# Side-chain preferences of a minibinder against a Bacteroidales sigma-70 factor

The target was an RNA polymerase sigma-70 factor from Bacteroidales, or possibly one domain of it: MPEIHPDKVLMIAIGNNDYISYNKLFDRYYGRLCQYVYSLLMDRNDAEDVVQELFLNLWKNRGRIEIKENVSGYLYRMAKHLALNFIRSKVQTGSLSENQDLLLLSYEDNQLETEEFRIALYDCIDHLPDRSREVLLLHRVKGLKQKEISEKLSISVKTIKNQIWMSLQKLKECLEMKEV

The starting design was a 70-residue minibinder: QTLIEMTREAVEIAKTMKNARLLFSTMYERAFVLKEEVDADPGNEEVAEEFEQAMDDTLDHFFKAVFSNQ

The predicted pose of the binder on its target:
Amino acid sequence: MPEIHPDKVLMIAIGNNDYISYNKLFDRYYGRLCQYVYSLLMDRNDAEDVVQELFLNLWKNRGRIEIKENVSGYLYRMAKHLALNFIRSKVQTGSLSENQDLLLLSYEDNQLETEEFRIALYDCIDHLPDRSREVLLLHRVKGLKQKEISEKLSISVKTIKNQIWMSLQKLKECLEMKEV
Amino acid sequence: QTLIEMTREAVEIAKTMKNARLLFSTMYERAFVLKEEVDADPGNEEVAEEFEQAMDDTLDHFFKAVFSNQ
Repeated sequence: MPEIHPDKVLMIAIGNNDYISYNKLFDRYYGRLCQYVYSLLMDRNDAEDVVQELFLNLWKNRGRIEIKENVSGYLYRMAKHLALNFIRSKVQTGSLSENQDLLLLSYEDNQLETEEFRIALYDCIDHLPDRSREVLLLHRVKGLKQKEISEKLSISVKTIKNQIWMSLQKLKECLEMKEV
Repeated sequence: QTLIEMTREAVEIAKTMKNARLLFSTMYERAFVLKEEVDADPGNEEVAEEFEQAMDDTLDHFFKAVFSNQ
């Protein structure tokens, strides 16, 4: 194991007023936290607002934060708390967003949204590097087990697992670009 | 509540929403969290198995969405 997790090193530096480390932590977690909060709020702008508030609070309270668990757990727990508070404040003002109301209504009409997602997936697969796409399609379309792919392409199972994980990362990044 | 448990909860919530893009993103985040745990403790076979399952689940969802006839 590493002696100290890189994120914990960043948090210690942030507690000593290191803005560069704060920006590194922001860059590392902003997208992931937004995806998590989006799963709760179903509104992209609201999710970004919550995550931006999280990071503002992190900086403001940087000298008071004790990391008793891993940094990821702390950040996701804070994101959940802020998202729930956000929902509660909207209920109290009697003003759920049109997106939140429309999500309920569009729930029955998500077939069009599914087809757009399917098209985006095809496009993202086409943009994978040839080797990565070959491994992915052999595995998921042709149904070959990782050991069978290993034998067919003369690469280790460990390499196949890493290639599949890298492909998922590229697909996630590609889909995010299409949501802009 | 542990981070892994939180990601599991988020996936279950996303499953109820009939939103293929949201479910993919949520499943990916769970896999990512598990990958970080595997990297932090490579000898933990339970987390490694959970990571492998999370990857498989994410791919299964992805390709079911691609090849849906609906």

In the starting model, binder helices 2 and 3 lay against a hydrophobic surface that included target Phe117, Leu121, Ile125, Trp165 and Leu168, bordered by the charged Arg140, Lys161 and Glu179. Helix 1 reached a separate patch around target Tyr76 and Lys80. All structures and binding effects described here were computed, not measured.

Each candidate was made from the baseline, the best design up to that point, and compared with it. Substitutions were carried forward only when a candidate became the new baseline.

## The aromatic face of helix 2

The first candidate was Phe24→Met/Ser25→Arg. Binder Phe24 had rested against target Phe117, Lys172 and Leu175, while Ser25 only grazed target Gln35. Computed binding went down. The methionine kept Phe117 and Leu175 but lost Lys172, and the arginine found no stable partner. A flexible chain may fill this site less well than a ring, although the substitutions were not tested separately.

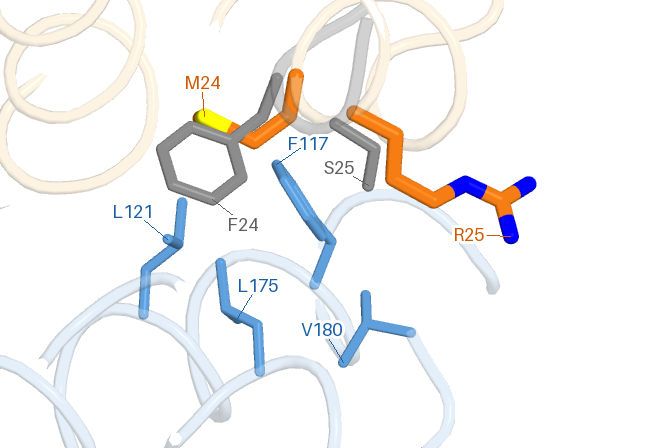
Phe24→Met/Ser25→Arg, with old side chains in gray, new ones in orange, and target Phe117, Leu121, Leu175 and Val180 in blue. Throughout, dashed lines are the polar contacts of just the one model drawn; the text counts only contacts that most of the models share.

Thr26→Tyr/Tyr28→His altered a threonine that brushed target Ser39 and a tyrosine lying against target Trp165, Leu168, Gln169 and Lys172. This candidate was predicted to bind worse. In a shifted pose, the histidine hydrogen-bonded to Gln169 but no longer reached Trp165, and binder Tyr26 made no lasting contact. Lost aromatic packing is a plausible cause, though either substitution could be responsible.

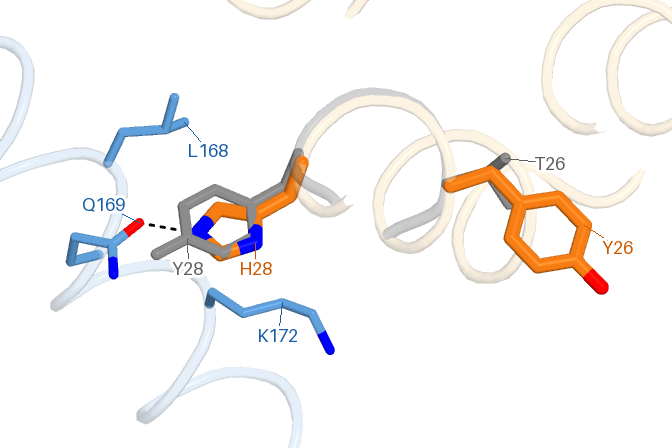
Thr26→Tyr/Tyr28→His, shown with target Leu168, Gln169 and Lys172.

Tyr28→Trp/Phe67→Trp enlarged the same tyrosine together with a helix 3 phenylalanine that touched target Val141. Computed binding stayed about level. The pose moved, but both tryptophans kept their predecessors' partners, and binder Trp28 added a hydrogen bond to the backbone of target Leu168. The larger rings apparently found little more surface to cover.

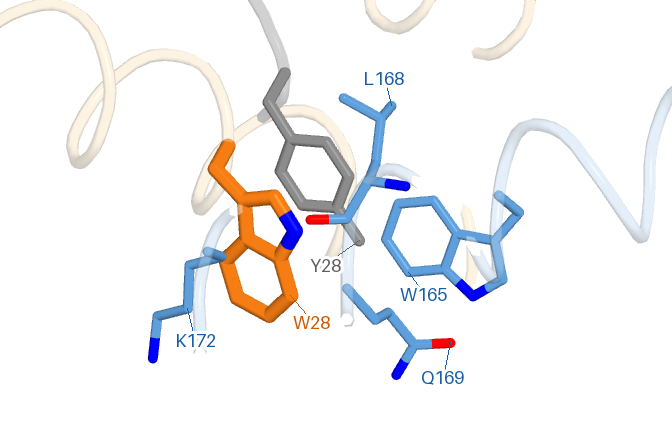
Tyr28→Trp from the paired substitution, beside target Trp165, Leu168, Gln169 and Lys172.

Phe32→Tyr added a hydroxyl to a ring that contacted target Arg32 and Trp165. Predicted binding was essentially unchanged. The tyrosine retained only Trp165, and the salt bridge from binder Glu36 to Arg32 also disappeared, suggesting that this target arginine contributed little.

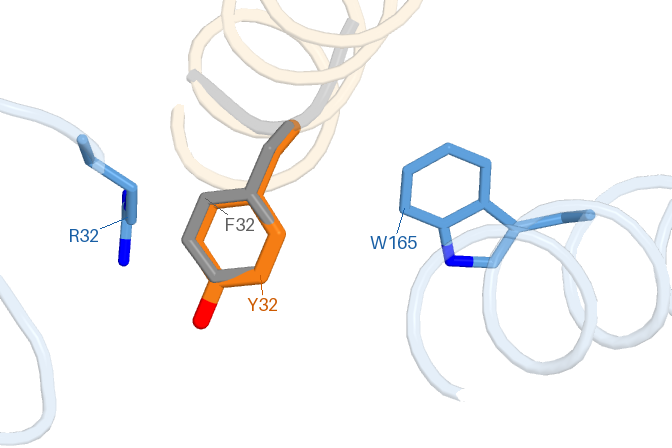
Phe32→Tyr with target Arg32 and Trp165.

## Helices 2 and 3 along the hydrophobic surface

Phe63→Tyr made the same chemical change on helix 3, where the ring sat among target Ile125, Leu136, Leu137, Arg140 and Val141. It was predicted to diminish binding. The binder shifted, and the tyrosine held only Leu136 and Arg140. This largely aliphatic pocket probably could not compensate a hydroxyl for the loss of its surrounding water.

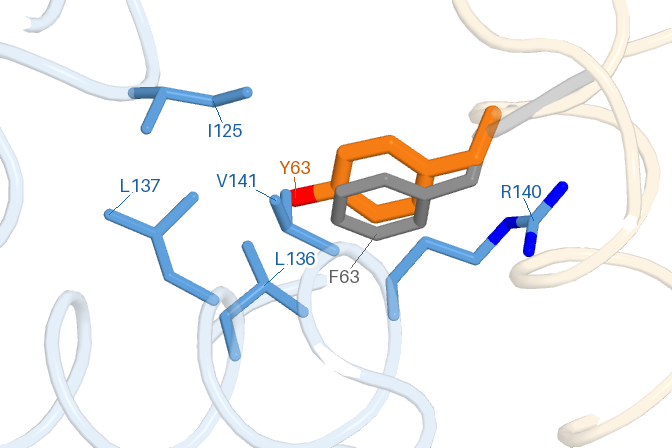
Phe63→Tyr with target Ile125, Leu136, Leu137, Arg140 and Val141.

Tyr28→Trp was next examined alone, at the position facing target Trp165, Leu168, Gln169 and Lys172. The candidate was predicted to bind about as well as the baseline. All these contacts persisted, and the hydrogen bond to the Leu168 backbone appeared again. Such a bond may merely replace one with water, leaving little net benefit.

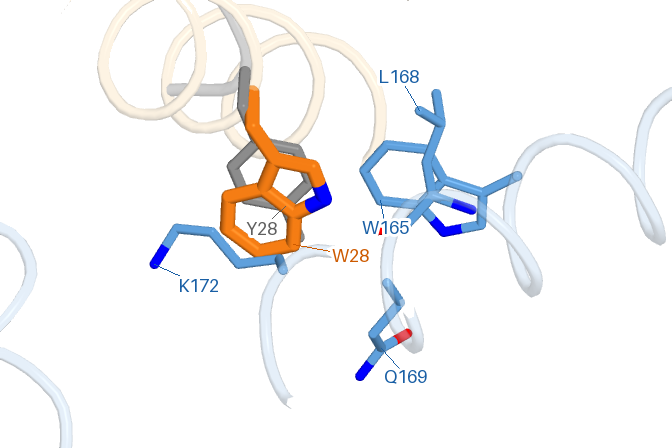
Tyr28→Trp alone, beside target Trp165, Leu168, Gln169 and Lys172.

Lys35→Arg exchanged one positive side chain for another where helix 2 leaned on target Trp165. Computed binding hardly moved. The arginine lay against the same tryptophan, presumably serving as the lysine had. The pose shifted and binder Gln1 and Leu3 lost contacts with target Ser72, Tyr76 and Lys80, which suggested that those contacts were dispensable.

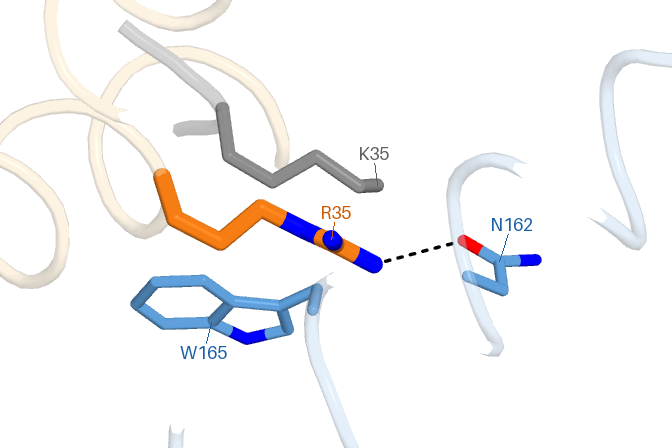
Lys35→Arg near target Asn162 and Trp165.

Val66→Leu lengthened a residue near the end of helix 3 that touched target Leu121, Tyr122 and Ile125 and made a backbone hydrogen bond to Tyr122. Computed binding went up, and this candidate became the baseline. The leucine preserved those interactions and added a backbone hydrogen bond to target Arg118, in a shifted pose that again shed contacts of binder Gln1 and Leu3. Leucine reaches farther than valine and suits a helix better, and either property may have helped seat this end of the binder.

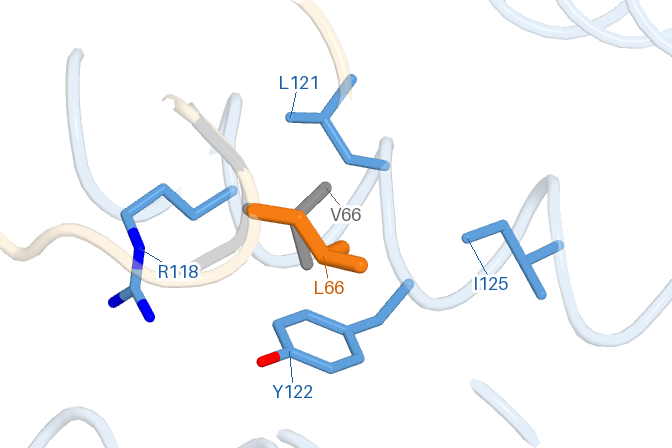
Val66→Leu with target Arg118, Leu121, Tyr122 and Ile125.

Leu59→Lys replaced a side chain that, in the new baseline, nestled against target Leu136, Arg140 and Leu168. Computed binding went down sharply. The complex could not be modelled with confidence, so no new contacts could be assigned. Burying a positive charge between leucines and beside an arginine was probably very costly.

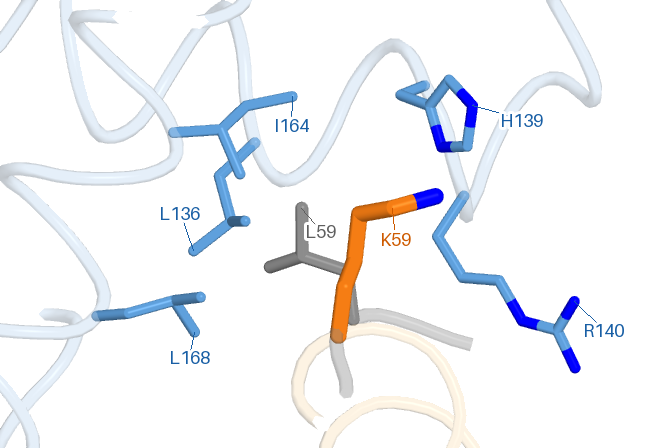
Leu59→Lys with target Leu136, His139, Arg140, Ile164 and Leu168.

Phe24→Tyr modified the helix 2 ring that now lay against target Leu168, Lys172 and Leu175. The candidate was predicted to bind worse. The tyrosine kept these neighbours and hydrogen-bonded to the Leu168 backbone, while binder Phe63 lost target Ile125. The contacts give no clear explanation, but the new bond may not have repaid the cost of burying a polar group.

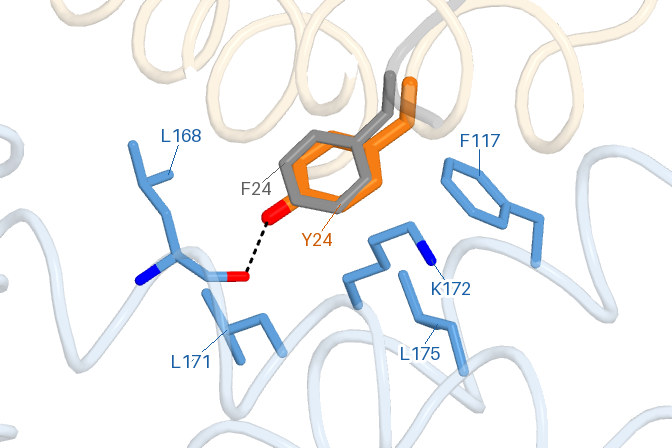
Phe24→Tyr among target Phe117, Leu168, Leu171, Lys172 and Leu175.

## The ends of helix 2

Lys35→Tyr put an aromatic ring where the lysine had met target Trp165. Computed binding remained much the same. The tyrosine also rested on Trp165, while a change of pose brought helix 1 against target Tyr74 and Met78 and removed backbone hydrogen bonds to target Arg118. Since lysine, arginine and tyrosine all served, this position appeared permissive.

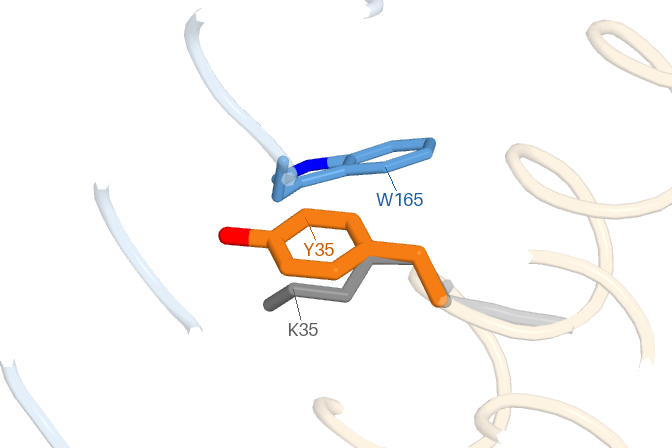
Lys35→Tyr beside target Trp165.

At the other end of the helix, Ala20→Pro replaced a small residue touching target Phe117. No appreciable change in binding was predicted. The proline maintained that contact, and was probably tolerated because the first turn of a helix does not need the backbone amide hydrogen that proline lacks.

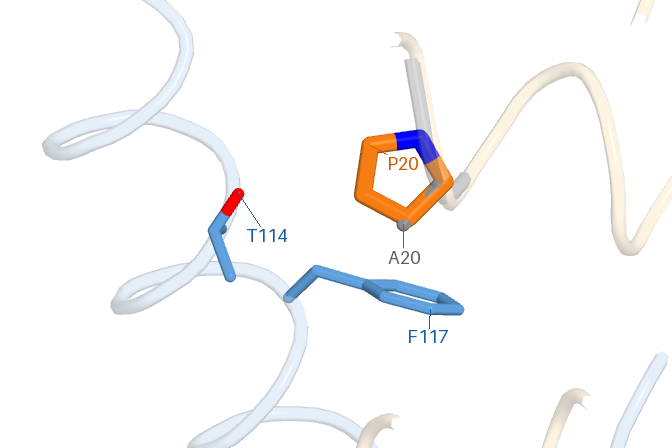
Ala20→Pro near target Thr114 and Phe117.

## The C-terminal turns of helix 3

Phe63→Tyr/Leu66→Gln changed both the ring in the pocket around target Leu137 and the leucine lying on target Leu121, Tyr122 and Ile125. The pair was predicted to diminish binding. As the binder repositioned, the tyrosine contacted only target Arg140 and Val141, and the glutamine merely skimmed target Thr114. Both substitutions brought polarity to a nonpolar surface, but the tyrosine had already been unfavorable alone, so the glutamine's share was uncertain.

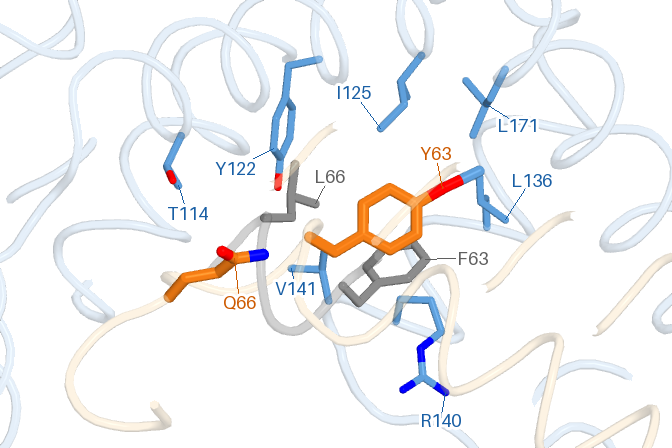
Phe63→Tyr/Leu66→Gln with target residues including Thr114, Tyr122, Ile125, Arg140 and Val141.

Phe63→Arg introduced a charge where the ring had been surrounded by target Ile125, Leu136, Leu137, Arg140 and Val141. Computed binding went down. The new side chain made only glancing contact with Arg140, whose like charge may have repelled it. Together with the tyrosine result, this implied a pocket that prefers a wholly nonpolar occupant.

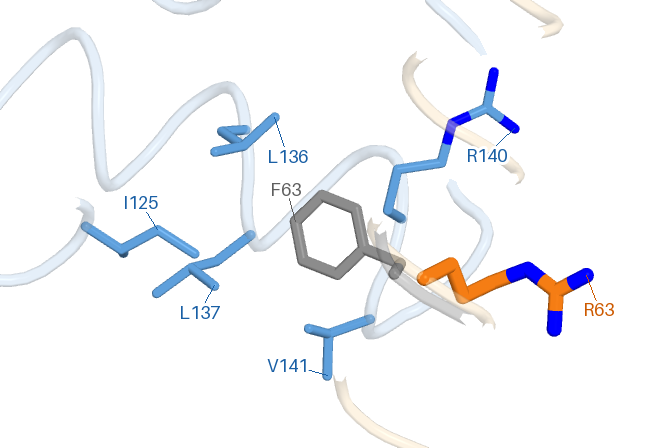
Phe63→Arg with target Ile125, Leu136, Leu137, Arg140 and Val141.

Phe24→Lys/Leu66→Asp involved both helices, replacing the ring against target Leu168, Lys172 and Leu175 and the leucine against target Leu121, Tyr122 and Ile125. This candidate was predicted to bind far worse. In the altered pose, the lysine touched only target Phe117, the aspartate had no consistent partner, and binder Ala20 and Arg21 came away from Phe117. Charging both hydrophobic positions probably disrupted the packing, though their separate effects were not resolved.

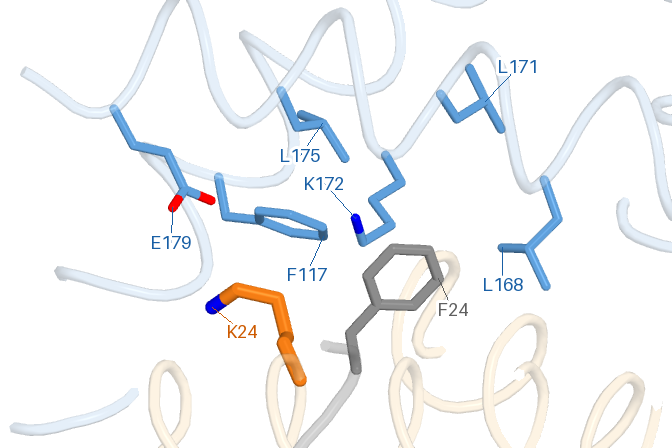
Phe24→Lys with target Phe117, Leu168, Leu171, Lys172, Leu175 and Glu179.

Phe62→Leu reduced a side chain that had contacted target Leu121, Ile125 and Leu171. It was predicted to boost binding and joined Leu66 in the baseline. The new leucine settled against target Phe117 and Leu121, and the pose adjusted so that binder Phe24 also reached Phe117. Some contacts were lost, including the salt bridge from binder Arg21 to target Glu179, so the benefit may reflect a more comfortable fit of the helices around a smaller hydrophobic residue.

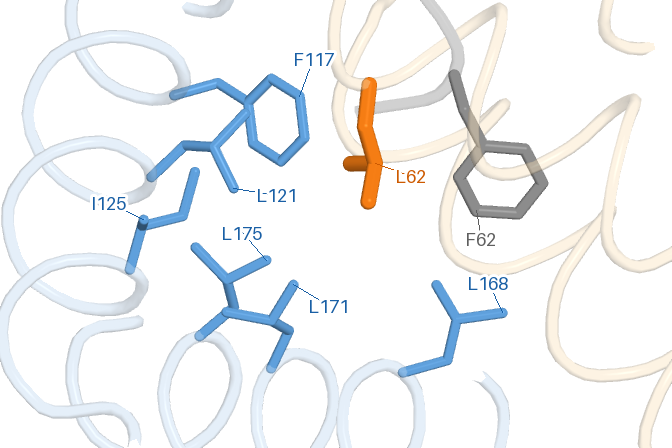
Phe62→Leu among target Phe117, Leu121, Ile125, Leu168, Leu171 and Leu175.

## The margins of the interface

Asn19→Gly removed the side chain of a loop residue just before helix 2, which had only lightly touched target Tyr38, Asn110 and Glu113. Computed binding went down steeply. The glycine made no persistent contact, the pose changed, and binder Phe24 and Leu62 both lost target Phe117. The asparagine's own contacts cannot explain so large an effect. It may have capped helix 2, as asparagine often does, whereas glycine could loosen the loop.

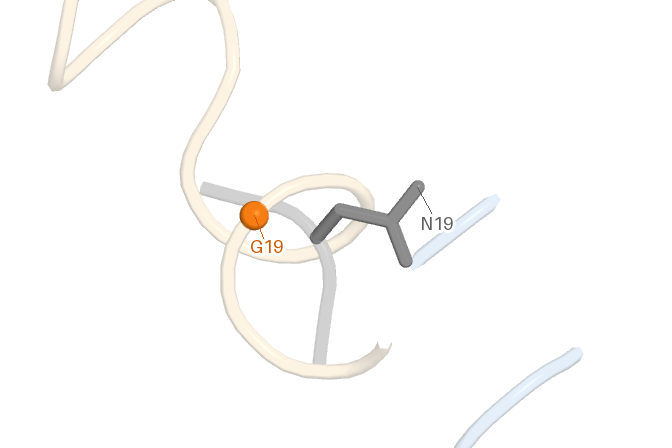
Asn19→Gly, with no target residue near enough to be drawn.

Asp56→Glu/Ala65→Val enlarged two helix 3 residues, an aspartate that scarcely reached target His139 and Arg140 and an alanine resting on target Phe117. The candidate was predicted to bind better and became the baseline. With a shift in pose, the glutamate lay against His139, hydrogen-bonded to it and formed a salt bridge with Arg140, while the valine covered target Phe117, Arg118 and Leu121. Longer reach toward a basic edge and fuller hydrophobic packing are both plausible reasons, but neither substitution was tested alone.

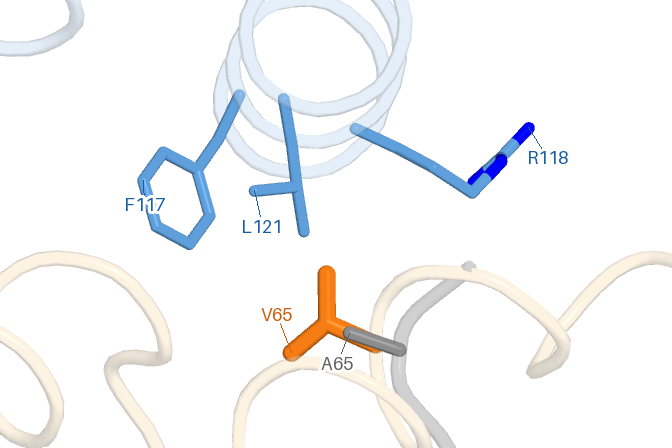
Ala65→Val with target Phe117, Arg118 and Leu121.

## The interface as a whole

The best design carried Asp56→Glu/Phe62→Leu/Ala65→Val/Val66→Leu. It was predicted to bind far better than the starting design, with a confidently modelled interface.

Its sequence was: QTLIEMTREAVEIAKTMKNARLLFSTMYERAFVLKEEVDADPGNEEVAEEFEQAMEDTLDHLFKVLFSNQ

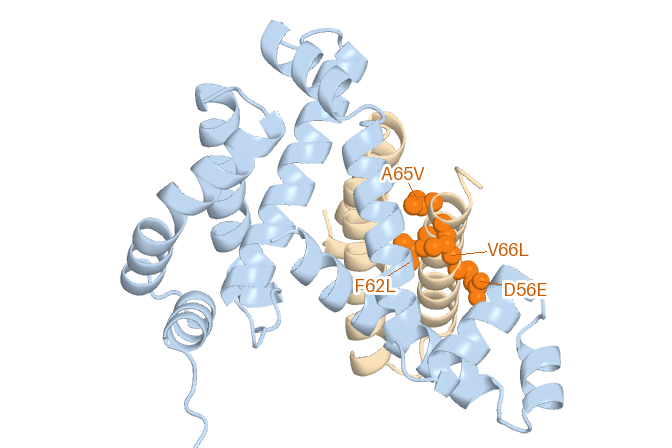
The final complex, with the target in pale blue, the binder in pale orange, and side chains that differ from the start as orange spheres.

The predictions favored a hydrophobic face built from binder helices 2 and 3, with no apparent need for helix 1 contacts. On helix 3, they favored leucine at 59 and phenylalanine at 63 against the surface around target Leu136, and leucines at 62 and 66 around target Leu121. Fit seemed to matter more than bulk, since position 62 benefited from a smaller side chain and 66 from a larger one. Glutamate at 56, facing target His139 and Arg140, and valine at 65 were favored as a pair.

On helix 2, the predictions supported phenylalanine at 24 near target Phe117 and Leu175, and tyrosine or tryptophan at 28 against target Trp165, with asparagine retained at 19 in the preceding loop. Binder positions 20, 32, 35 and 67 accepted the alternatives tried without predicted gain. The changes to avoid, by these predictions, were glycine at 19 and polar or charged groups at 24, 59, 63 and probably 66, where at 24 and 63 even an added hydroxyl was unfavorable.